# Shaping a nanobody against the UPF0235 protein CL574_03825

We begin with a nanobody of 119 residues, modelled against the UPF0235 protein CL574_03825 from Sphingomonadales. It lays its framework face, together with CDR2 and CDR3, against a target helix and the loops nearby. Each structure and effect I describe rests on a computer's prediction of the interface, and none is measured.

The target sequence: MKRSVAEFPDRAELHAILDPEGRVRVKATPGARQDTMKIEEGRLVIKTRAKPQDGAANRALCEMLALAYGVAKSRCQLIRGDTARDKSFRIEI

The starting nanobody: EVQLLESGGGEVQPGGSLRLSCAASGFTVSTSVMSWYRQAPGKQREWVSHINTSGSTNYAESVKGRFTISRDNAKNTLYLQMSSLRAEDTAVYYCARLEDDGGIFRRVWGQGTLVTVKP

Numbering runs sequentially along each chain, with no antibody scheme. The target helix presents R11, A12, E13, H15, A16 and I17. Nanobody residues L98 and F105 lie against it, while H50 and N52 hydrogen-bond to its E13. The nanobody's Y37, W47 and R107 bond to the backbone around the helix's end. Farther out, nanobody R45 and W109 rest on target P20, and nanobody K64 forms a salt bridge with target E41.

We compare each mutant with the reference, meaning the best design so far, and carry replacements forward only when they improve on it.

## 1. N52R/Y59N

Our first mutant has two replacements in CDR2. N52 hydrogen-bonds to target E13, and Y59 grazes target E41 and G42. Computed binding drops sharply, and the model cannot place the nanobody reliably. We therefore have no new contacts to read, and cannot divide the blame.

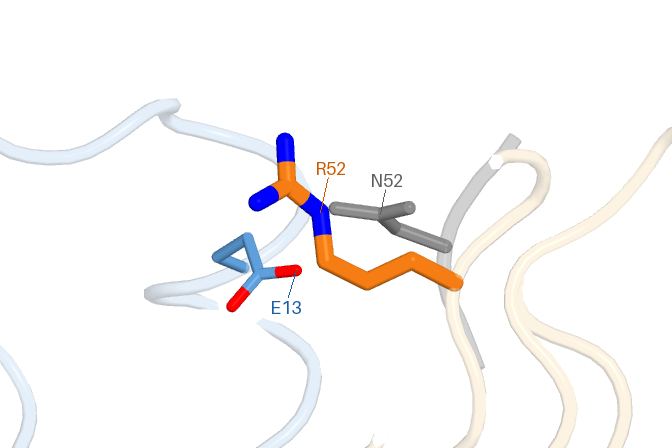
N52R beside target E13, with the old side chain in gray, the new one in orange and the target in blue. Only one of the repeated predictions is pictured each time, with dashes for its possible hydrogen bonds; a bond that most other predictions lack is treated as absent in the text.

## 2. F105Y

Now to CDR3, where F105 lies across target R11, A12 and H15. Tyrosine adds a hydroxyl to its ring. Computed binding holds about level, so we keep phenylalanine. Y105 meets the same residues, which suggests that the ring does the work.

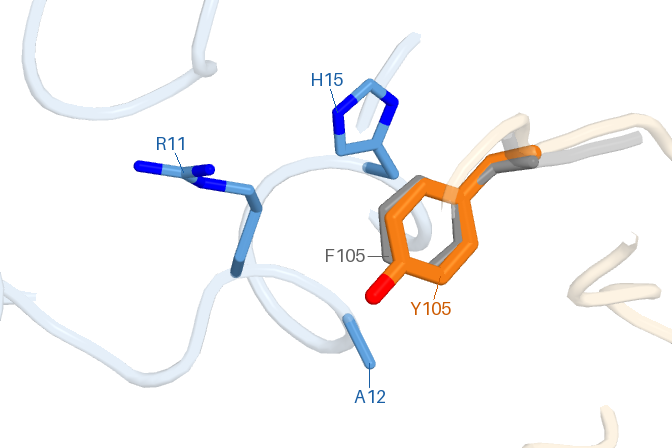
F105Y with target R11, A12 and H15.

## 3. F105E/R107L

Here that ring on the helix becomes glutamate, and R107, which bonds to the backbone of target H15 and L18, becomes leucine. The pair is expected to hurt badly, and no dependable pose emerges. Giving up both aromatic packing and backbone bonds is a plausible cause, though we cannot separate the two.

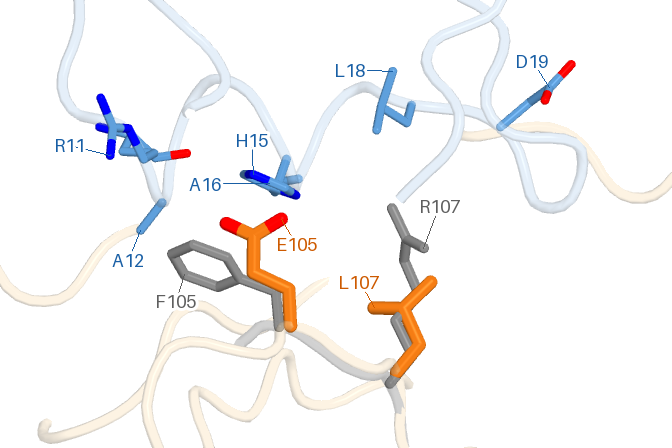
F105E/R107L laid onto the earlier design's pose, with target R11, A12, H15, A16, L18 and D19.

## 4. V33I

In CDR1, V33 only just reaches target A12 and A16. What does one more carbon do? Computed binding goes up, and this mutant becomes the reference. I33 packs against target A12, E13 and A16, and nanobody R107 gains a bond to the backbone of target A16. Alanines leave room on a helix surface, and the longer nonpolar side chain probably fills some of it.

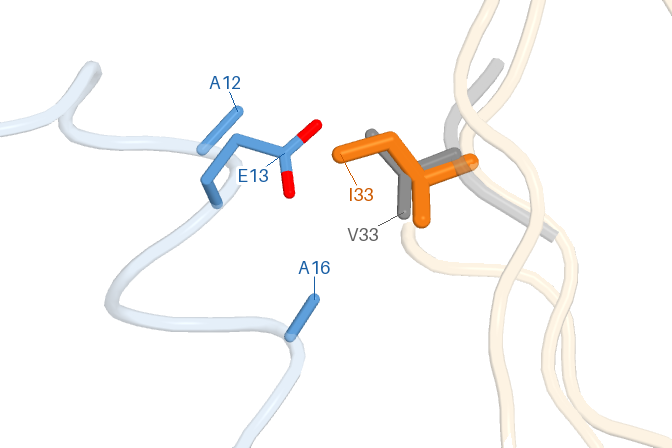
V33I with target A12, E13 and A16.

## 5. S35L

Close by, S35 lightly brushes target A16, and we try leucine. This replacement is expected to hurt, so serine stays. L35 does pack on A16, but nanobody I33 loses that same contact, and nanobody L98 loses target A12. The leucine seems to crowd its neighbours.

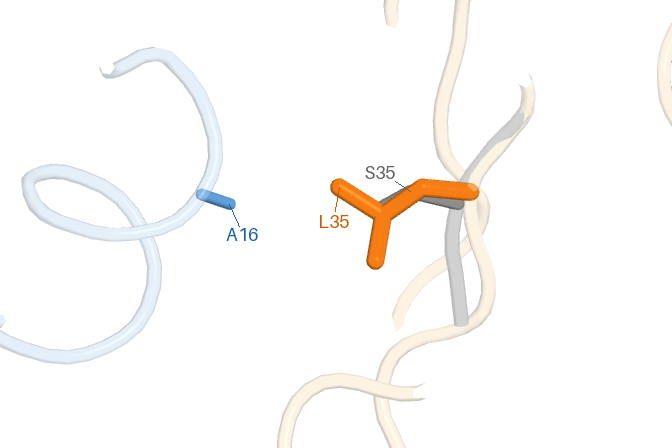
S35L next to target A16.

## 6. F105Y

We return to tyrosine at 105, now with I33 in place and F105 still covering target R11, A12 and H15. Predicted binding scarcely moves, and the reference stands. The ring keeps its partners, so the hydroxyl again appears to add little.

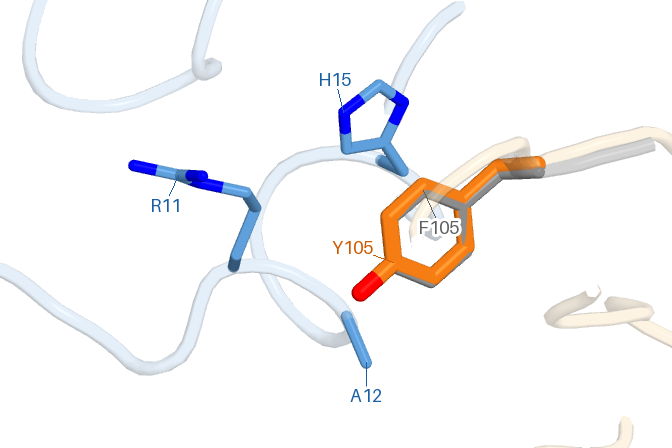
F105Y alongside target R11, A12 and H15.

## 7. I33F/R107Y

This mutant introduces two aromatic rings. I33 sits on target A12, E13 and A16, while R107 bonds to the target backbone at H15, A16 and L18. Computed binding goes far down, with no trustworthy pose. Phenylalanine may be too bulky at 33, or tyrosine may fit poorly at 107, or both.

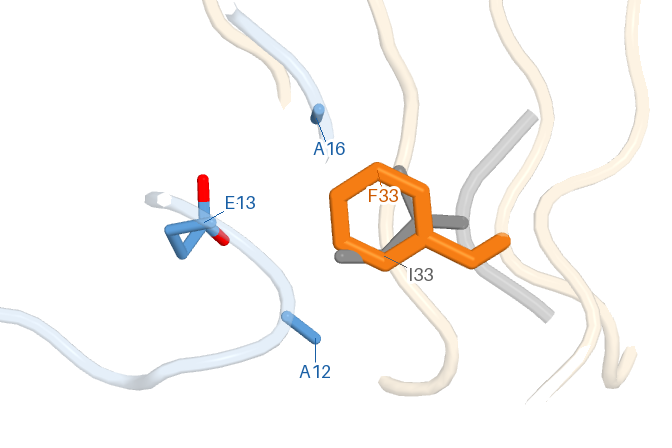
I33F with target A12, E13 and A16.

## 8. N52S

Next we shorten N52, a hydrogen-bond partner of target E13, to serine. This is expected to make little difference, and we retain asparagine. Serine also bonds to E13, so either small donor can apparently serve the carboxylate.

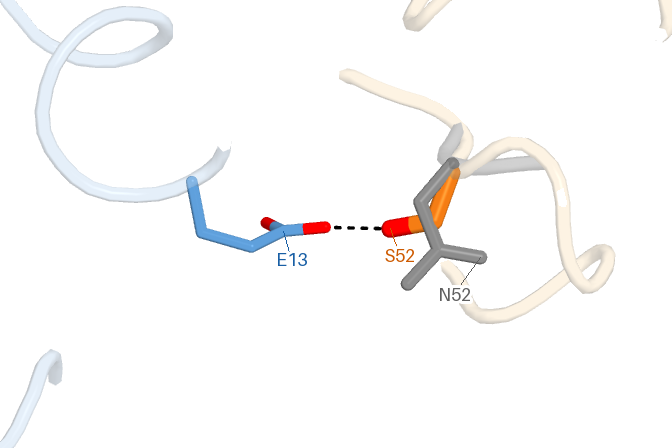
N52S next to target E13.

## 9. I33L/L98V

Both replacements here stay aliphatic. I33 touches target A12, E13 and A16, and L98 in CDR3 touches target A12, H15 and A16. Computed binding is about the same, so the reference stays. Yet both new residues lose A16, V98 also loses H15, and several contacts disappear elsewhere, while nanobody W47 gains packing on target A16. The contacts do not readily explain the tie.

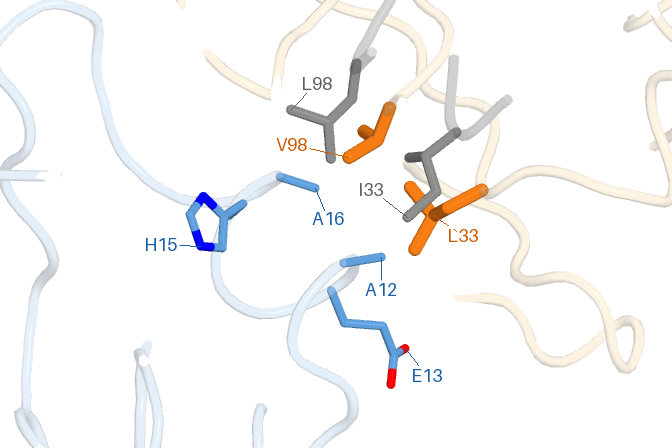
I33L/L98V with target A12, E13, H15 and A16.

## 10. H50F/R107H

H50 in CDR2 hydrogen-bonds to target E13 and packs against E13 and A16. We replace it along with R107, which holds the backbone at the helix's end. Together they are expected to help, and both enter the reference.

F50 gives up the hydrogen bond but extends its packing to target I17. H107 trades the backbone bonds for packing on target A16. Elsewhere, nanobody E61 gains a backbone-to-backbone bond with target E41, while nanobody W47 loses touch with it. Better nonpolar cover of the helix may outweigh the lost bonds, but neither replacement can claim the gain alone.

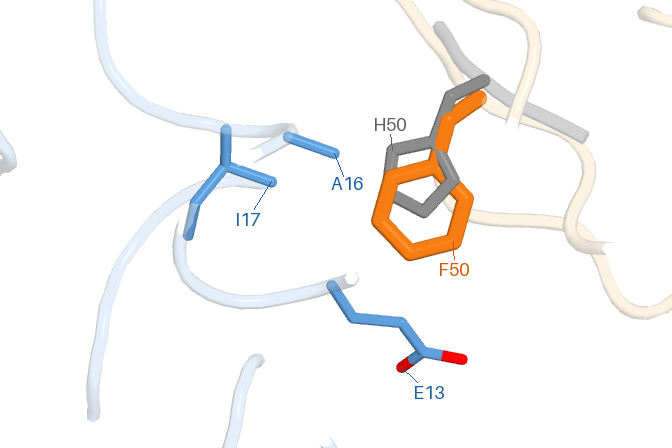
H50F with target E13, A16 and I17.

## 11. Y59N/L98K

Y59, at the fringe of target E41 and G42, becomes asparagine. L98, against target A12, H15 and A16, becomes lysine. Predicted binding falls steeply, and the nanobody's placement becomes uncertain. Burying a charge against alanines would be costly, although Y59N also appeared in our first mutant and may contribute.

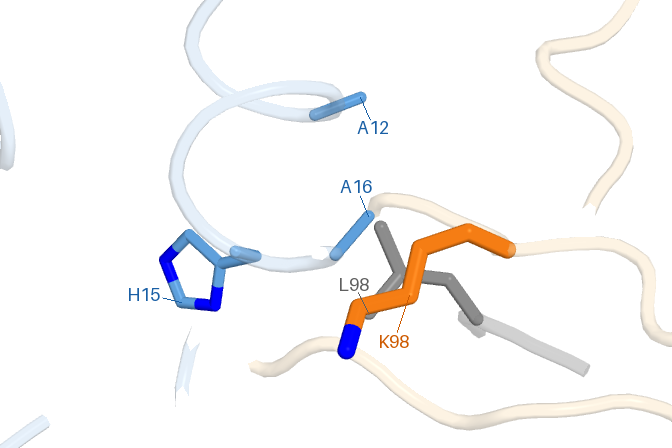
L98K with target A12, H15 and A16.

## 12. I33V/S35L

Suppose we shrink I33, which covers target A12, E13 and A16, and enlarge S35, which skims A16. This is expected to hurt a great deal. L35 packs on A16, but V33 keeps only A12, and nanobody R45, E61 and H107 each lose a contact. Bulk at 35 apparently cannot stand in for bulk at 33.

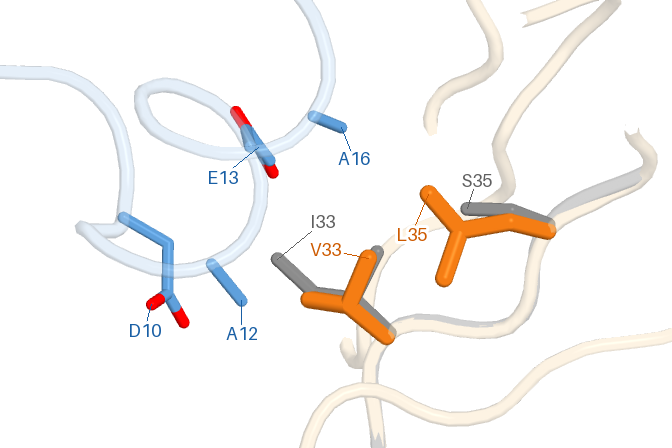
I33V/S35L, with the old binder laid onto the new pose, near target D10, A12, E13 and A16.

## 13. N52R

Now we try arginine at 52 by itself, replacing the asparagine that bonds to target E13. Computed binding goes down. R52 packs on E13 and even forms a salt bridge with it, so the contacts alone do not account for the loss. Perhaps the long side chain fits awkwardly here.

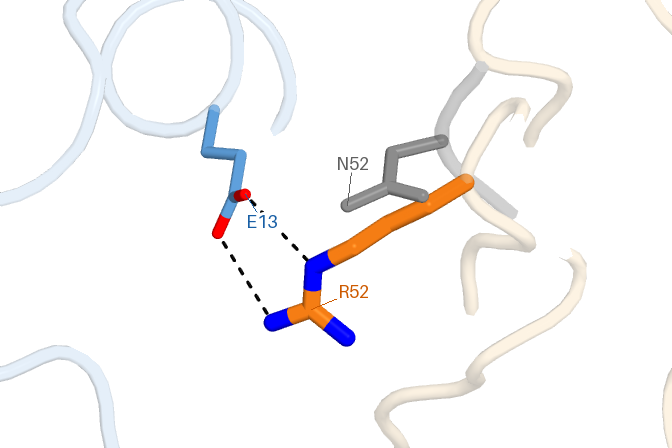
N52R alongside target E13.

## 14. S35T/F50Y

We add a methyl to S35, at the edge of target A16, and a hydroxyl to F50, which covers target E13, A16 and I17. The predicted loss is large. T35 still hardly reaches A16, and Y50 keeps E13 and I17 but loses A16. This region may have little room for extra atoms or a buried hydroxyl, though either replacement could be responsible.

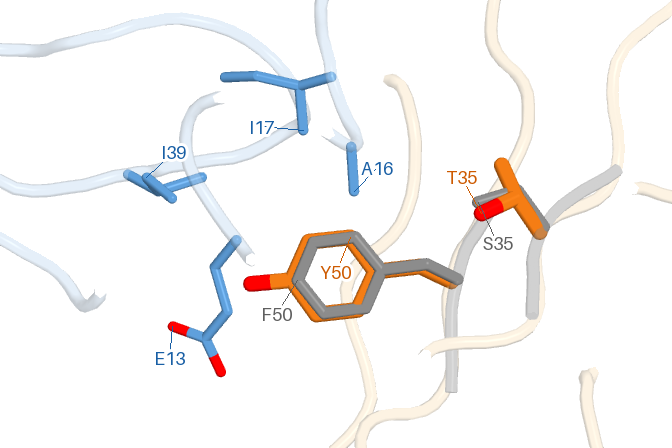
S35T/F50Y with target E13, A16, I17 and I39.

## 15. I33Q

Glutamine puts a polar amide where I33 meets target A12, E13 and A16. Computed binding goes down a long way. Q33 bonds to the backbone of A12 and E13 but leaves A16. Despite some new packing elsewhere, nanobody Y37 loses its bond to target L18, and nanobody F50 loses target I17. I read this as a nonpolar site where the new bonds do not repay the cost of burying an amide.

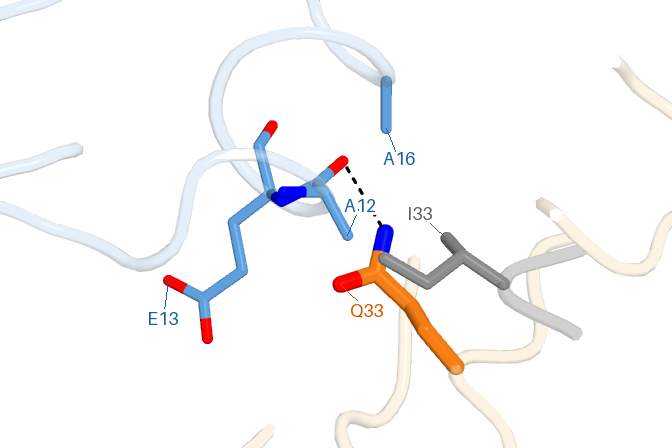
I33Q with target A12, E13 and A16.

## 16. F105W

Back at F105, on target R11, A12 and H15, we try the larger tryptophan. It is expected to hurt. W105 keeps A12 and H15 but loses R11, suggesting that a single six-membered ring follows this surface better.

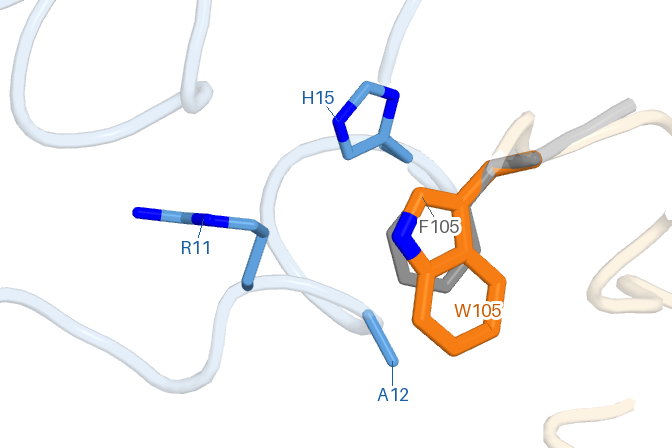
F105W with target R11, A12 and H15.

## 17. N58R

N58 in CDR2 makes only glancing contact with target I39, E41 and G42, and we replace it with arginine. Computed binding goes up, giving us a new reference. R58 forms a salt bridge with target E13, packs on target I39 and bonds to its backbone. Arginine at 52 also reached E13, so the advantage probably lies in the direction of approach and the added hold on I39.

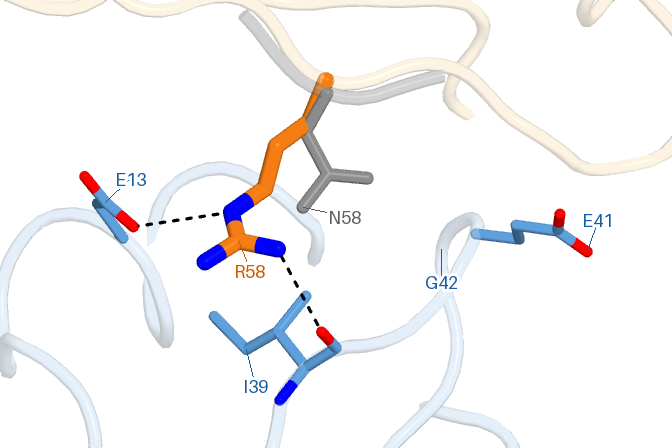
N58R with target E13, I39, E41 and G42.

## 18. L98H

L98 rests on target A12, H15 and A16, and here it becomes histidine. This is expected to hurt severely, and the model finds no convincing pose, so leucine stays. A rigid, polar ring presumably suits this patch less well than an aliphatic side chain.

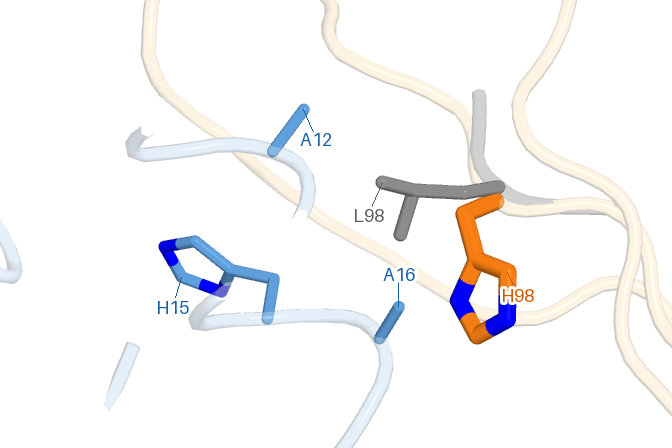
L98H with target A12, H15 and A16.

## What this target wants

The best design is mutant 17, which carries V33I/H50F/N58R/R107H. Its computed binding is far better than the starting design's, and its interface is predicted with confidence.

Its sequence: EVQLLESGGGEVQPGGSLRLSCAASGFTVSTSIMSWYRQAPGKQREWVSFINTSGSTRYAESVKGRFTISRDNAKNTLYLQMSSLRAEDTAVYYCARLEDDGGIFRHVWGQGTLVTVKP

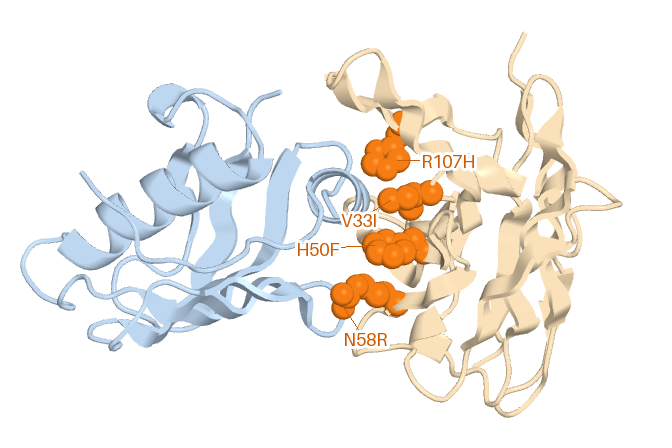
The whole final complex, with the target in pale blue, the nanobody in pale orange and the side chains that differ from the start as orange spheres.

The predictions favor a closely fitted, mostly nonpolar cover over the target helix around A12 and A16. On the nanobody, that means medium aliphatic side chains at 33 and 98, phenylalanine or tyrosine at 105, and F50 with H107, a gain seen only as a pair. For target E13, they favor a small hydrogen-bond donor at nanobody position 52 and an arginine reaching from 58.

The framework completes the modelled interface: Y37 bonds to the target backbone, W47 meets target I17, R45 and W109 rest on target P20, and E61 and K64 engage target E41. We have not varied those positions, so their preferences remain open.

The predictions argue against polar side chains at nanobody positions 33 and 98, bulk at 35, arginine at 52 and tryptophan at 105. Several of those replacements make attractive new contacts and still lower computed binding, so judge each new contact together with what happens around it.